Interviewer: The target is prefoldin subunit 1 from Claviceps: MSIPNEALHKLAREIETQAVAAQQQIGVTRSQIAAKQREQRLARLTLNELGSLPNEVVTYEGVGKMFASLPLPLLRLKLEEQTKNLDTDVEHLTQRLLYLETTHNNSRDHIEKILRTR

The starting design is a 64-residue minibinder: MEIAFAVAEGYLYMFVEYEGKVYQHILSEESGRMEPNPEANRKHLLGDALEVLRLAREELRRQQ

A model of the two together, with the target as the first chain:
Amino acid sequence: MSIPNEALHKLAREIETQAVAAQQQIGVTRSQIAAKQREQRLARLTLNELGSLPNEVVTYEGVGKMFASLPLPLLRLKLEEQTKNLDTDVEHLTQRLLYLETTHNNSRDHIEKILRTR
Amino acid sequence: MEIAFAVAEGYLYMFVEYEGKVYQHILSEESGRMEPNPEANRKHLLGDALEVLRLAREELRRQQ
């Protein structure tokens, strides 16, 4: 063991700090995925409900504190685009989660290796 | 009788105007159906905004 004890302790603390930060980011990312998937479910339920309506039905979209008329066919198209965007968001967040989990596991293995060699 | 649908903050609402009263239903995530909105009083600003939009539509119709 030729590594100075103070340098080893500093390295271990830095790795642990990074591991804690990664774990917090993992939790946030999982919550974001769940929220996006809930938004998708609501949008799909909305599309199903609107899909049984005649096109003459009056529809609106909320804009801040007010509502603007939006024809039913256009509202359907907007909701379909929303579900596509949410798919993309979930895919990007899932890739981020995989990166965070891999980085966290590598940091944990590194700390365990250091502790074992002492 | 007038029926209107609105999407706001991710939720689907149905408004029914009958004899001067407005009834509000919301799409339930749990049942997948339109149900009476239990939070209708907390959403009174939404009801007021819809009423303003209805009046504005009447004005546009008069202009035609």

How does it sit?

Designer: Its first strand pairs with a target strand, with F5 and V7 making backbone hydrogen bonds to target Y60 and G62. Binder Y11, L12, L27, E29 and M34 lie against a target helix, along the stretch from R38 to L50. All structures and outcomes here are computed, so experiments might show something different.

Interviewer: Would Y11R/L27R/L53F tighten or loosen the grip on the target?

Designer: Loosen it greatly, the predictions say, leaving no reliable pose. Binder Y11 hydrogen-bonds to target R38, and L27 rests on target L45 and T46. Arginines there plausibly bring repulsion and put charge on a greasy patch. The binder's own L53 has no steady contact to lose.

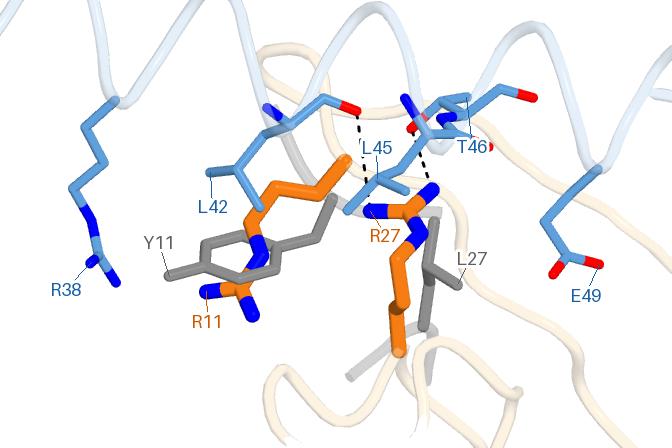
Binder L27R and Y11R near target R38, L42, L45 and T46, with old side chains gray, new ones orange and target residues blue. In every panel, a dashed line is a polar contact in that particular model; only those that persist from model to model count as bonds in the text.

Interviewer: Is Y11G/K43G/E59Y worth synthesizing for tighter binding?

Designer: Likely yes: it is predicted to bind better and becomes the current lead. Glycine gives up the bond to target R38, and binder positions 43 and 59 make no steady contact. Elsewhere, binder V7 reaches target L79 and Q64 bonds to the backbone of target S52, while M34 slips from target E49. These shifts don't clearly explain the gain.

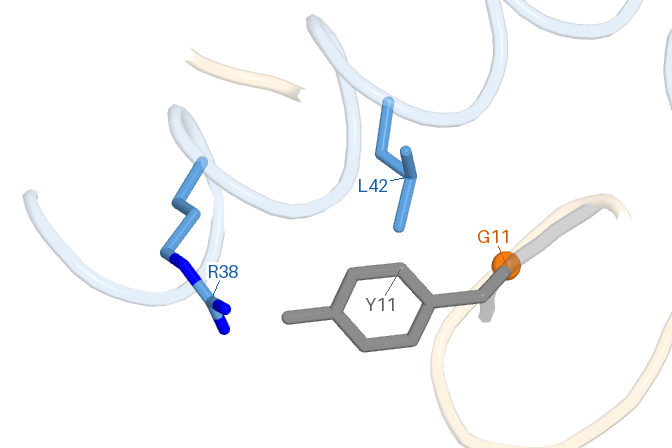
Binder Y11G beside target R38 and L42.

Interviewer: Any binding penalty from A4L/A6V/L12N?

Designer: Yes, a large predicted one. Binder L12 lies across target T46, E49 and L50, whereas asparagine only hydrogen-bonds to T46, probably a poor trade for that nonpolar cover. Both enlarged alanines also lose contact with target Y60.

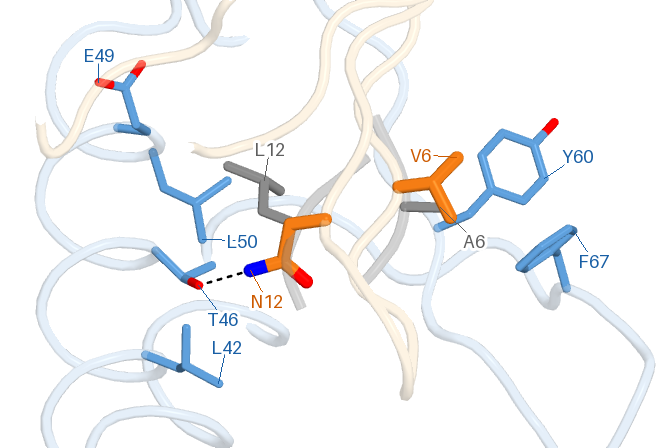
Binder A6V and L12N with target T46, E49, L50, Y60 and F67.

Interviewer: What does I3F/L27Q/E29Y do to the grip?

Designer: It is predicted to loosen it. Tyrosine at 29 still touches target R38 but cannot keep glutamate's salt bridge. Glutamine at 27 bonds to the target backbone yet packs only against L45, and position 3 stays peripheral. Lost charge pairing and thinner packing may both matter.

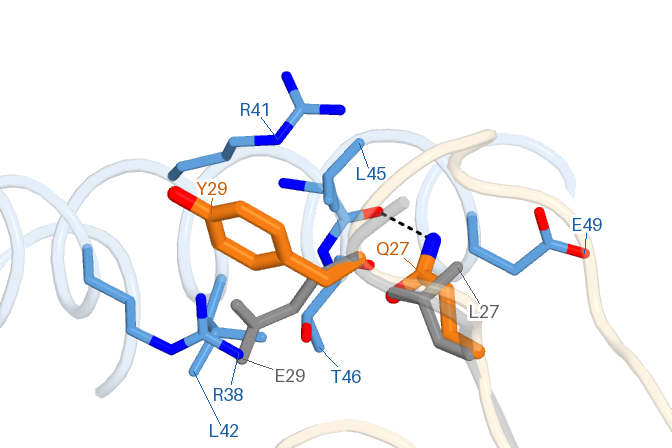
Binder E29Y and L27Q near target R38, R41, L45 and T46.

Interviewer: Is the F5Y/G10L/L60V mutant worth making?

Designer: No, it is expected to bind far worse. Binder position 5 loses its packing on target V57 and its backbone bond to V58, suggesting frayed strand pairing. Valine at 60 drops leucine's light contacts, and leucine at 10 adds nothing. No single mutation can be blamed.

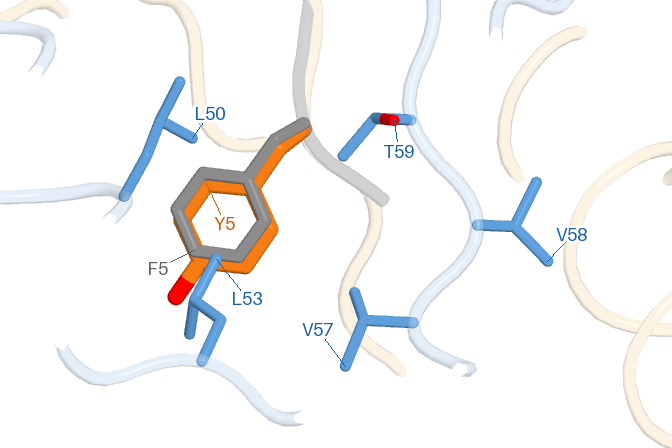
Binder F5Y beside target L53, V57 and V58.

Interviewer: Does A6F/L12W cost any binding?

Designer: A great deal in the model, which finds no dependable pose. Binder A6 fits against target Y60 and F67, and L12 against the target helix. Large rings may not fit where the surfaces already meet.

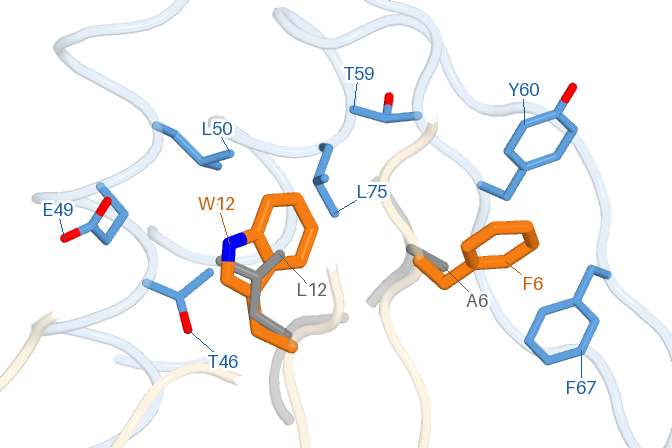
Binder L12W and A6F with target T46, E49, L50, Y60 and F67.

Interviewer: Tighter or looser with A4M/L60A?

Designer: Looser, by prediction. Methionine touches target V58 and Y60 just as alanine does, while shrinking binder L60 removes a faint contact with target V57. The contacts offer little explanation.

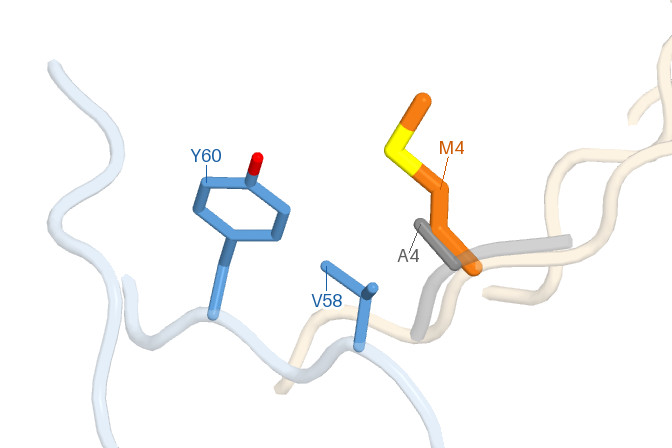
Binder A4M against target V58 and Y60.

Interviewer: Would you synthesize L27R/L60Y/Q64E?

Designer: No, predicted binding is far worse, with no trustworthy pose. Arginine again replaces the leucine covering target L45 and T46, which makes it a suspect. But binder position 60 also grows, and glutamate cannot donate a hydrogen bond to the target S52 backbone as glutamine can.

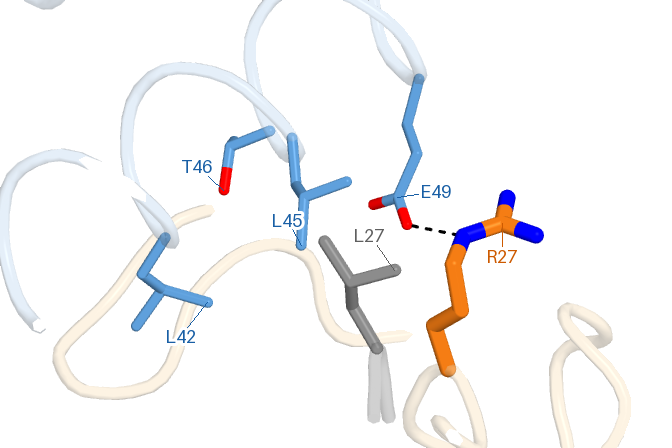
Binder L27R near target L42, L45, T46 and E49.

Interviewer: Is there a penalty for A4N/F5H/E30D?

Designer: Yes, the model predicts one. Asparagine at 4 loses target V58, and histidine at 5 loses target V57 and the backbone bond to V58. Polar side chains probably suit these valines poorly. Binder position 30 only grazes target R41 either way.

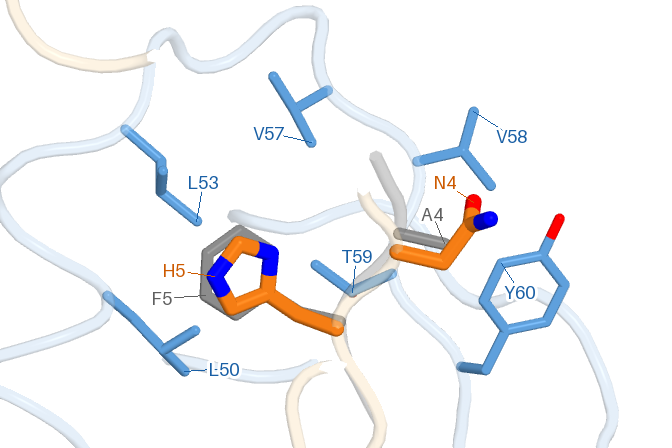
Binder F5H and A4N with target L53, V57, V58 and Y60.

Interviewer: How does A4W/L12S/G32I change the grip?

Designer: The modelled grip is far looser, and no pose is convincing. Tryptophan may crowd target V58 and Y60, serine removes the binder's cover over target L50, and isoleucine adds bulk near target L45. Any of these could contribute.

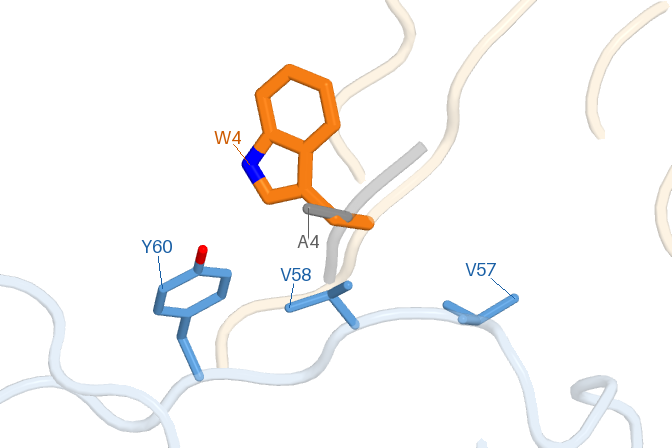
Binder A4W beside target V57, V58 and Y60.

Interviewer: Is E29R/M34H/Q64H a candidate for synthesis?

Designer: No, it is predicted to bind much worse. The salt bridge from binder position 29 to target R38 gives way to two neighboring positive charges, a likely cause. Histidine at 64 also loses the bond to target S52, though histidine at 34 does pack against target E49.

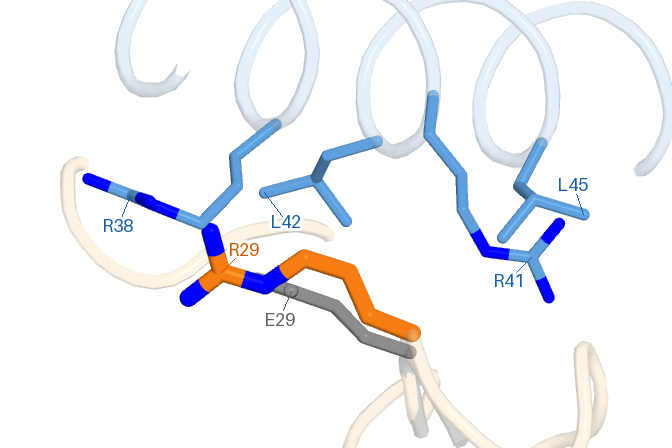
Binder E29R near target R38, R41 and L42.

Interviewer: Any penalty from F5Y/L12M?

Designer: None predicted, and no bonus, so the current lead stays. Methionine covers the same target T46, E49 and L50 as leucine. Tyrosine keeps target L53, V57 and both backbone pairings this time, so the earlier loss with F5Y may reflect its companion mutations.

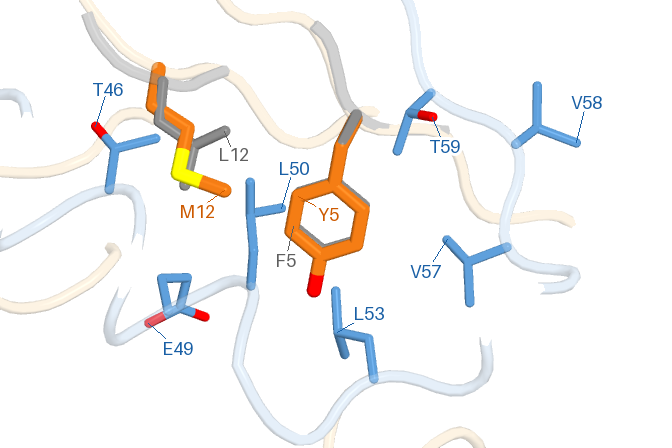
Binder F5Y and L12M with target T46, E49, L50, L53 and V57.

Interviewer: Would A8S/G11Y tighten or loosen things?

Designer: Tighten them, in the model, and this becomes the current lead. The restored tyrosine hydrogen-bonds to target R38 and packs against L42, while binder E29 gains a second salt bridge, to target R41. Serine, like alanine, only skims target G62 and F67. Tyrosine looks the likelier contributor, so the earlier gain may have come despite its removal, but neither mutation appears alone.

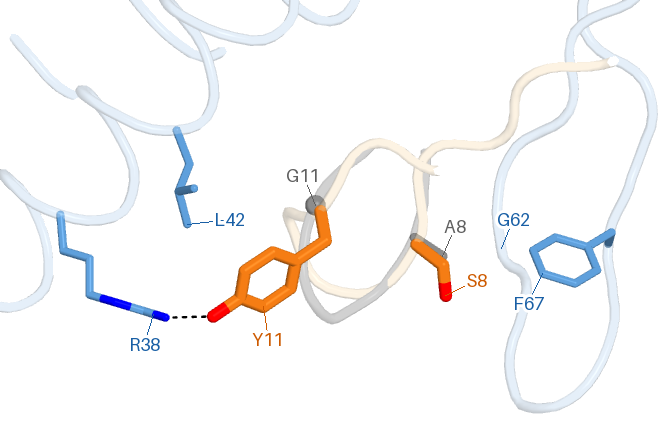
Binder G11Y and A8S with target R38, L42, G62 and F67.

Interviewer: Is E29W/G32M worth making?

Designer: No, expect far weaker binding. Tryptophan makes no steady contact, forfeiting both salt bridges. Methionine reaches target R38, L42 and L45, but binder L27 loses L45 and M34 loses target E49. The new packing apparently cannot make up for those losses.

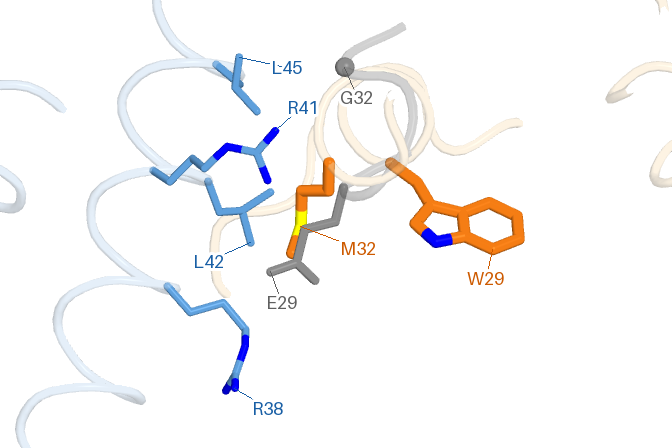
Binder E29W and G32M near target R38, R41, L42 and L45.

Interviewer: Does F5K/V7Y/L60F carry a penalty?

Designer: A heavy predicted one. Lysine at 5 loses target L50, V57 and the backbone bond to V58, and phenylalanine at 60 loses target L53. Tyrosine at 7 gains target T46, L79 and a hydrogen bond to Q82, but that seems not to offset disturbing the nonpolar patch.

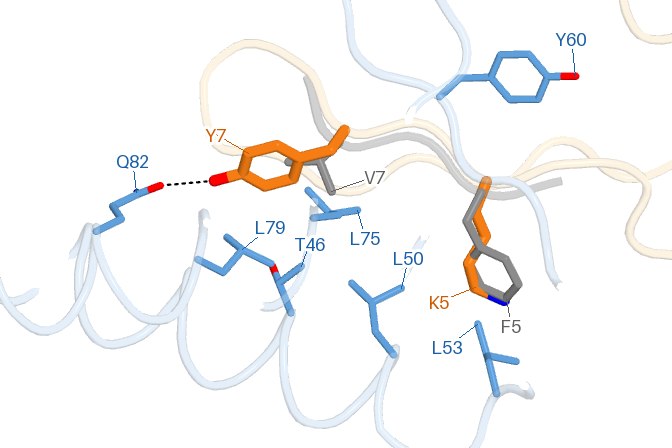
Binder V7Y and F5K with target T46, L50, L53, L79 and Q82.

Interviewer: What happens to the grip with I3Q/L27F/E29I?

Designer: It is predicted to loosen sharply, with no credible pose. Isoleucine cannot pair with the charges of target R38 and R41, and phenylalanine may fit poorly where leucine meets target L45 and T46. Binder I3 has little contact to lose.

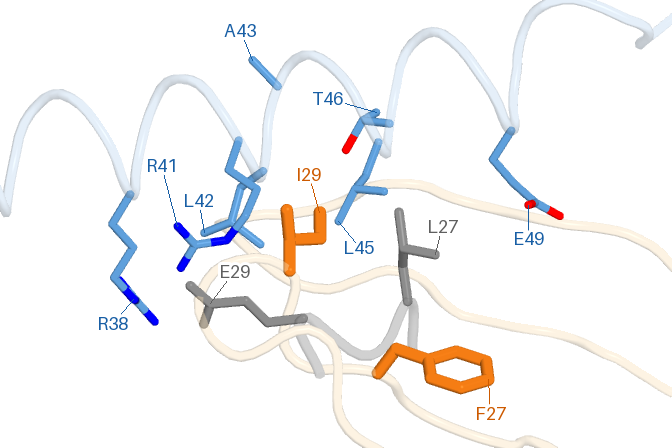
Binder E29I and L27F, laid onto the current lead's pose, near target R38, R41, L45 and T46.

Interviewer: Should I synthesize E2N/F15N for tighter binding?

Designer: Probably not, as predicted binding looks about unchanged. Binder position 2 has no steady contact, and F15 merely brushes target F67, so losing that touch seems to cost little.

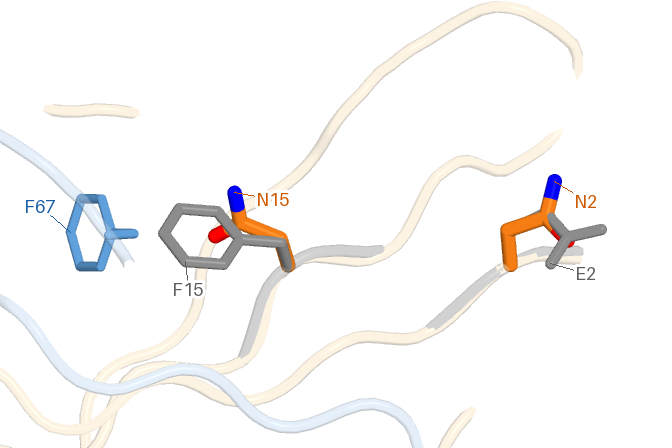
Binder F15N and E2N with target F67.

Interviewer: Any binding penalty from L12I/F15V/Q64K?

Designer: Yes, a large one is predicted. Isoleucine keeps target T46 and L50 but loses E49, perhaps because it branches closer to the backbone. Lysine loses the bond to target S52, and valine the faint touch on F67. Binder F5, A6 and E29 each shed a contact too.

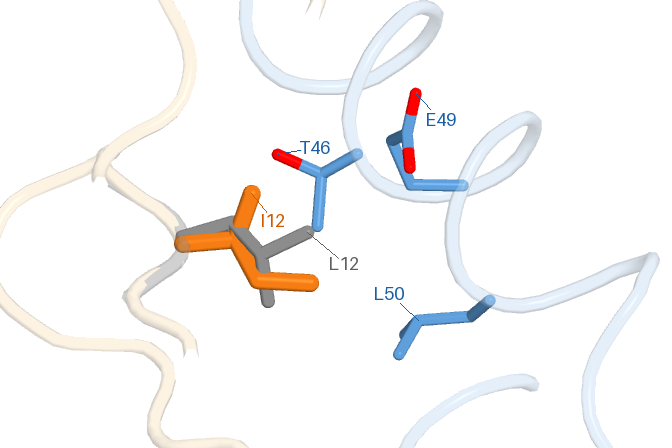
Binder L12I against target T46, E49 and L50.

Interviewer: Which design comes out best overall?

Designer: The current lead, predicted to bind far better than the start, with a confidently modelled interface: MEIAFAVSEGYLYMFVEYEGKVYQHILSEESGRMEPNPEANRGHLLGDALEVLRLAREYLRRQQ

It carries A8S/K43G/E59Y, with Y11 restored. None of the three makes substantial target contact, so any benefit is presumably indirect.

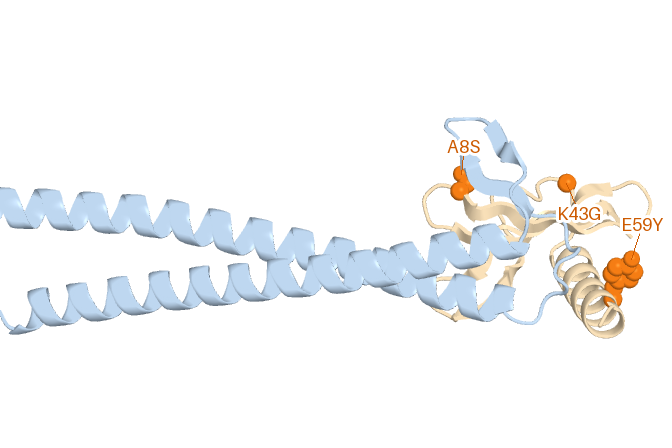
The final complex, with the target pale blue, the binder pale orange and side chains that differ from the start as orange spheres.

Interviewer: So what does this target want from a binder?

Designer: The predictions favor a strand paired with target V58, Y60 and G62, with small alanines at binder positions 4 and 6, valine at 7, and phenylalanine at 5 against target L50, L53 and V57. Along the target helix, they favor leucines at binder positions 12 and 27, glutamate at 29 between target R38 and R41, and tyrosine at 11 over R38 and L42. Tyrosine at 5 and methionine at 12 are tolerated together. At the rim, binder M34, L60 and Q64 meet target E49, L53 and S52.

They disfavor positive charge facing the target arginines, losing the acid at 29, polar replacements at 12 and 27, and extra bulk at 4, 6 and 32. Since every mutant combines mutations, each of these preferences is an inference.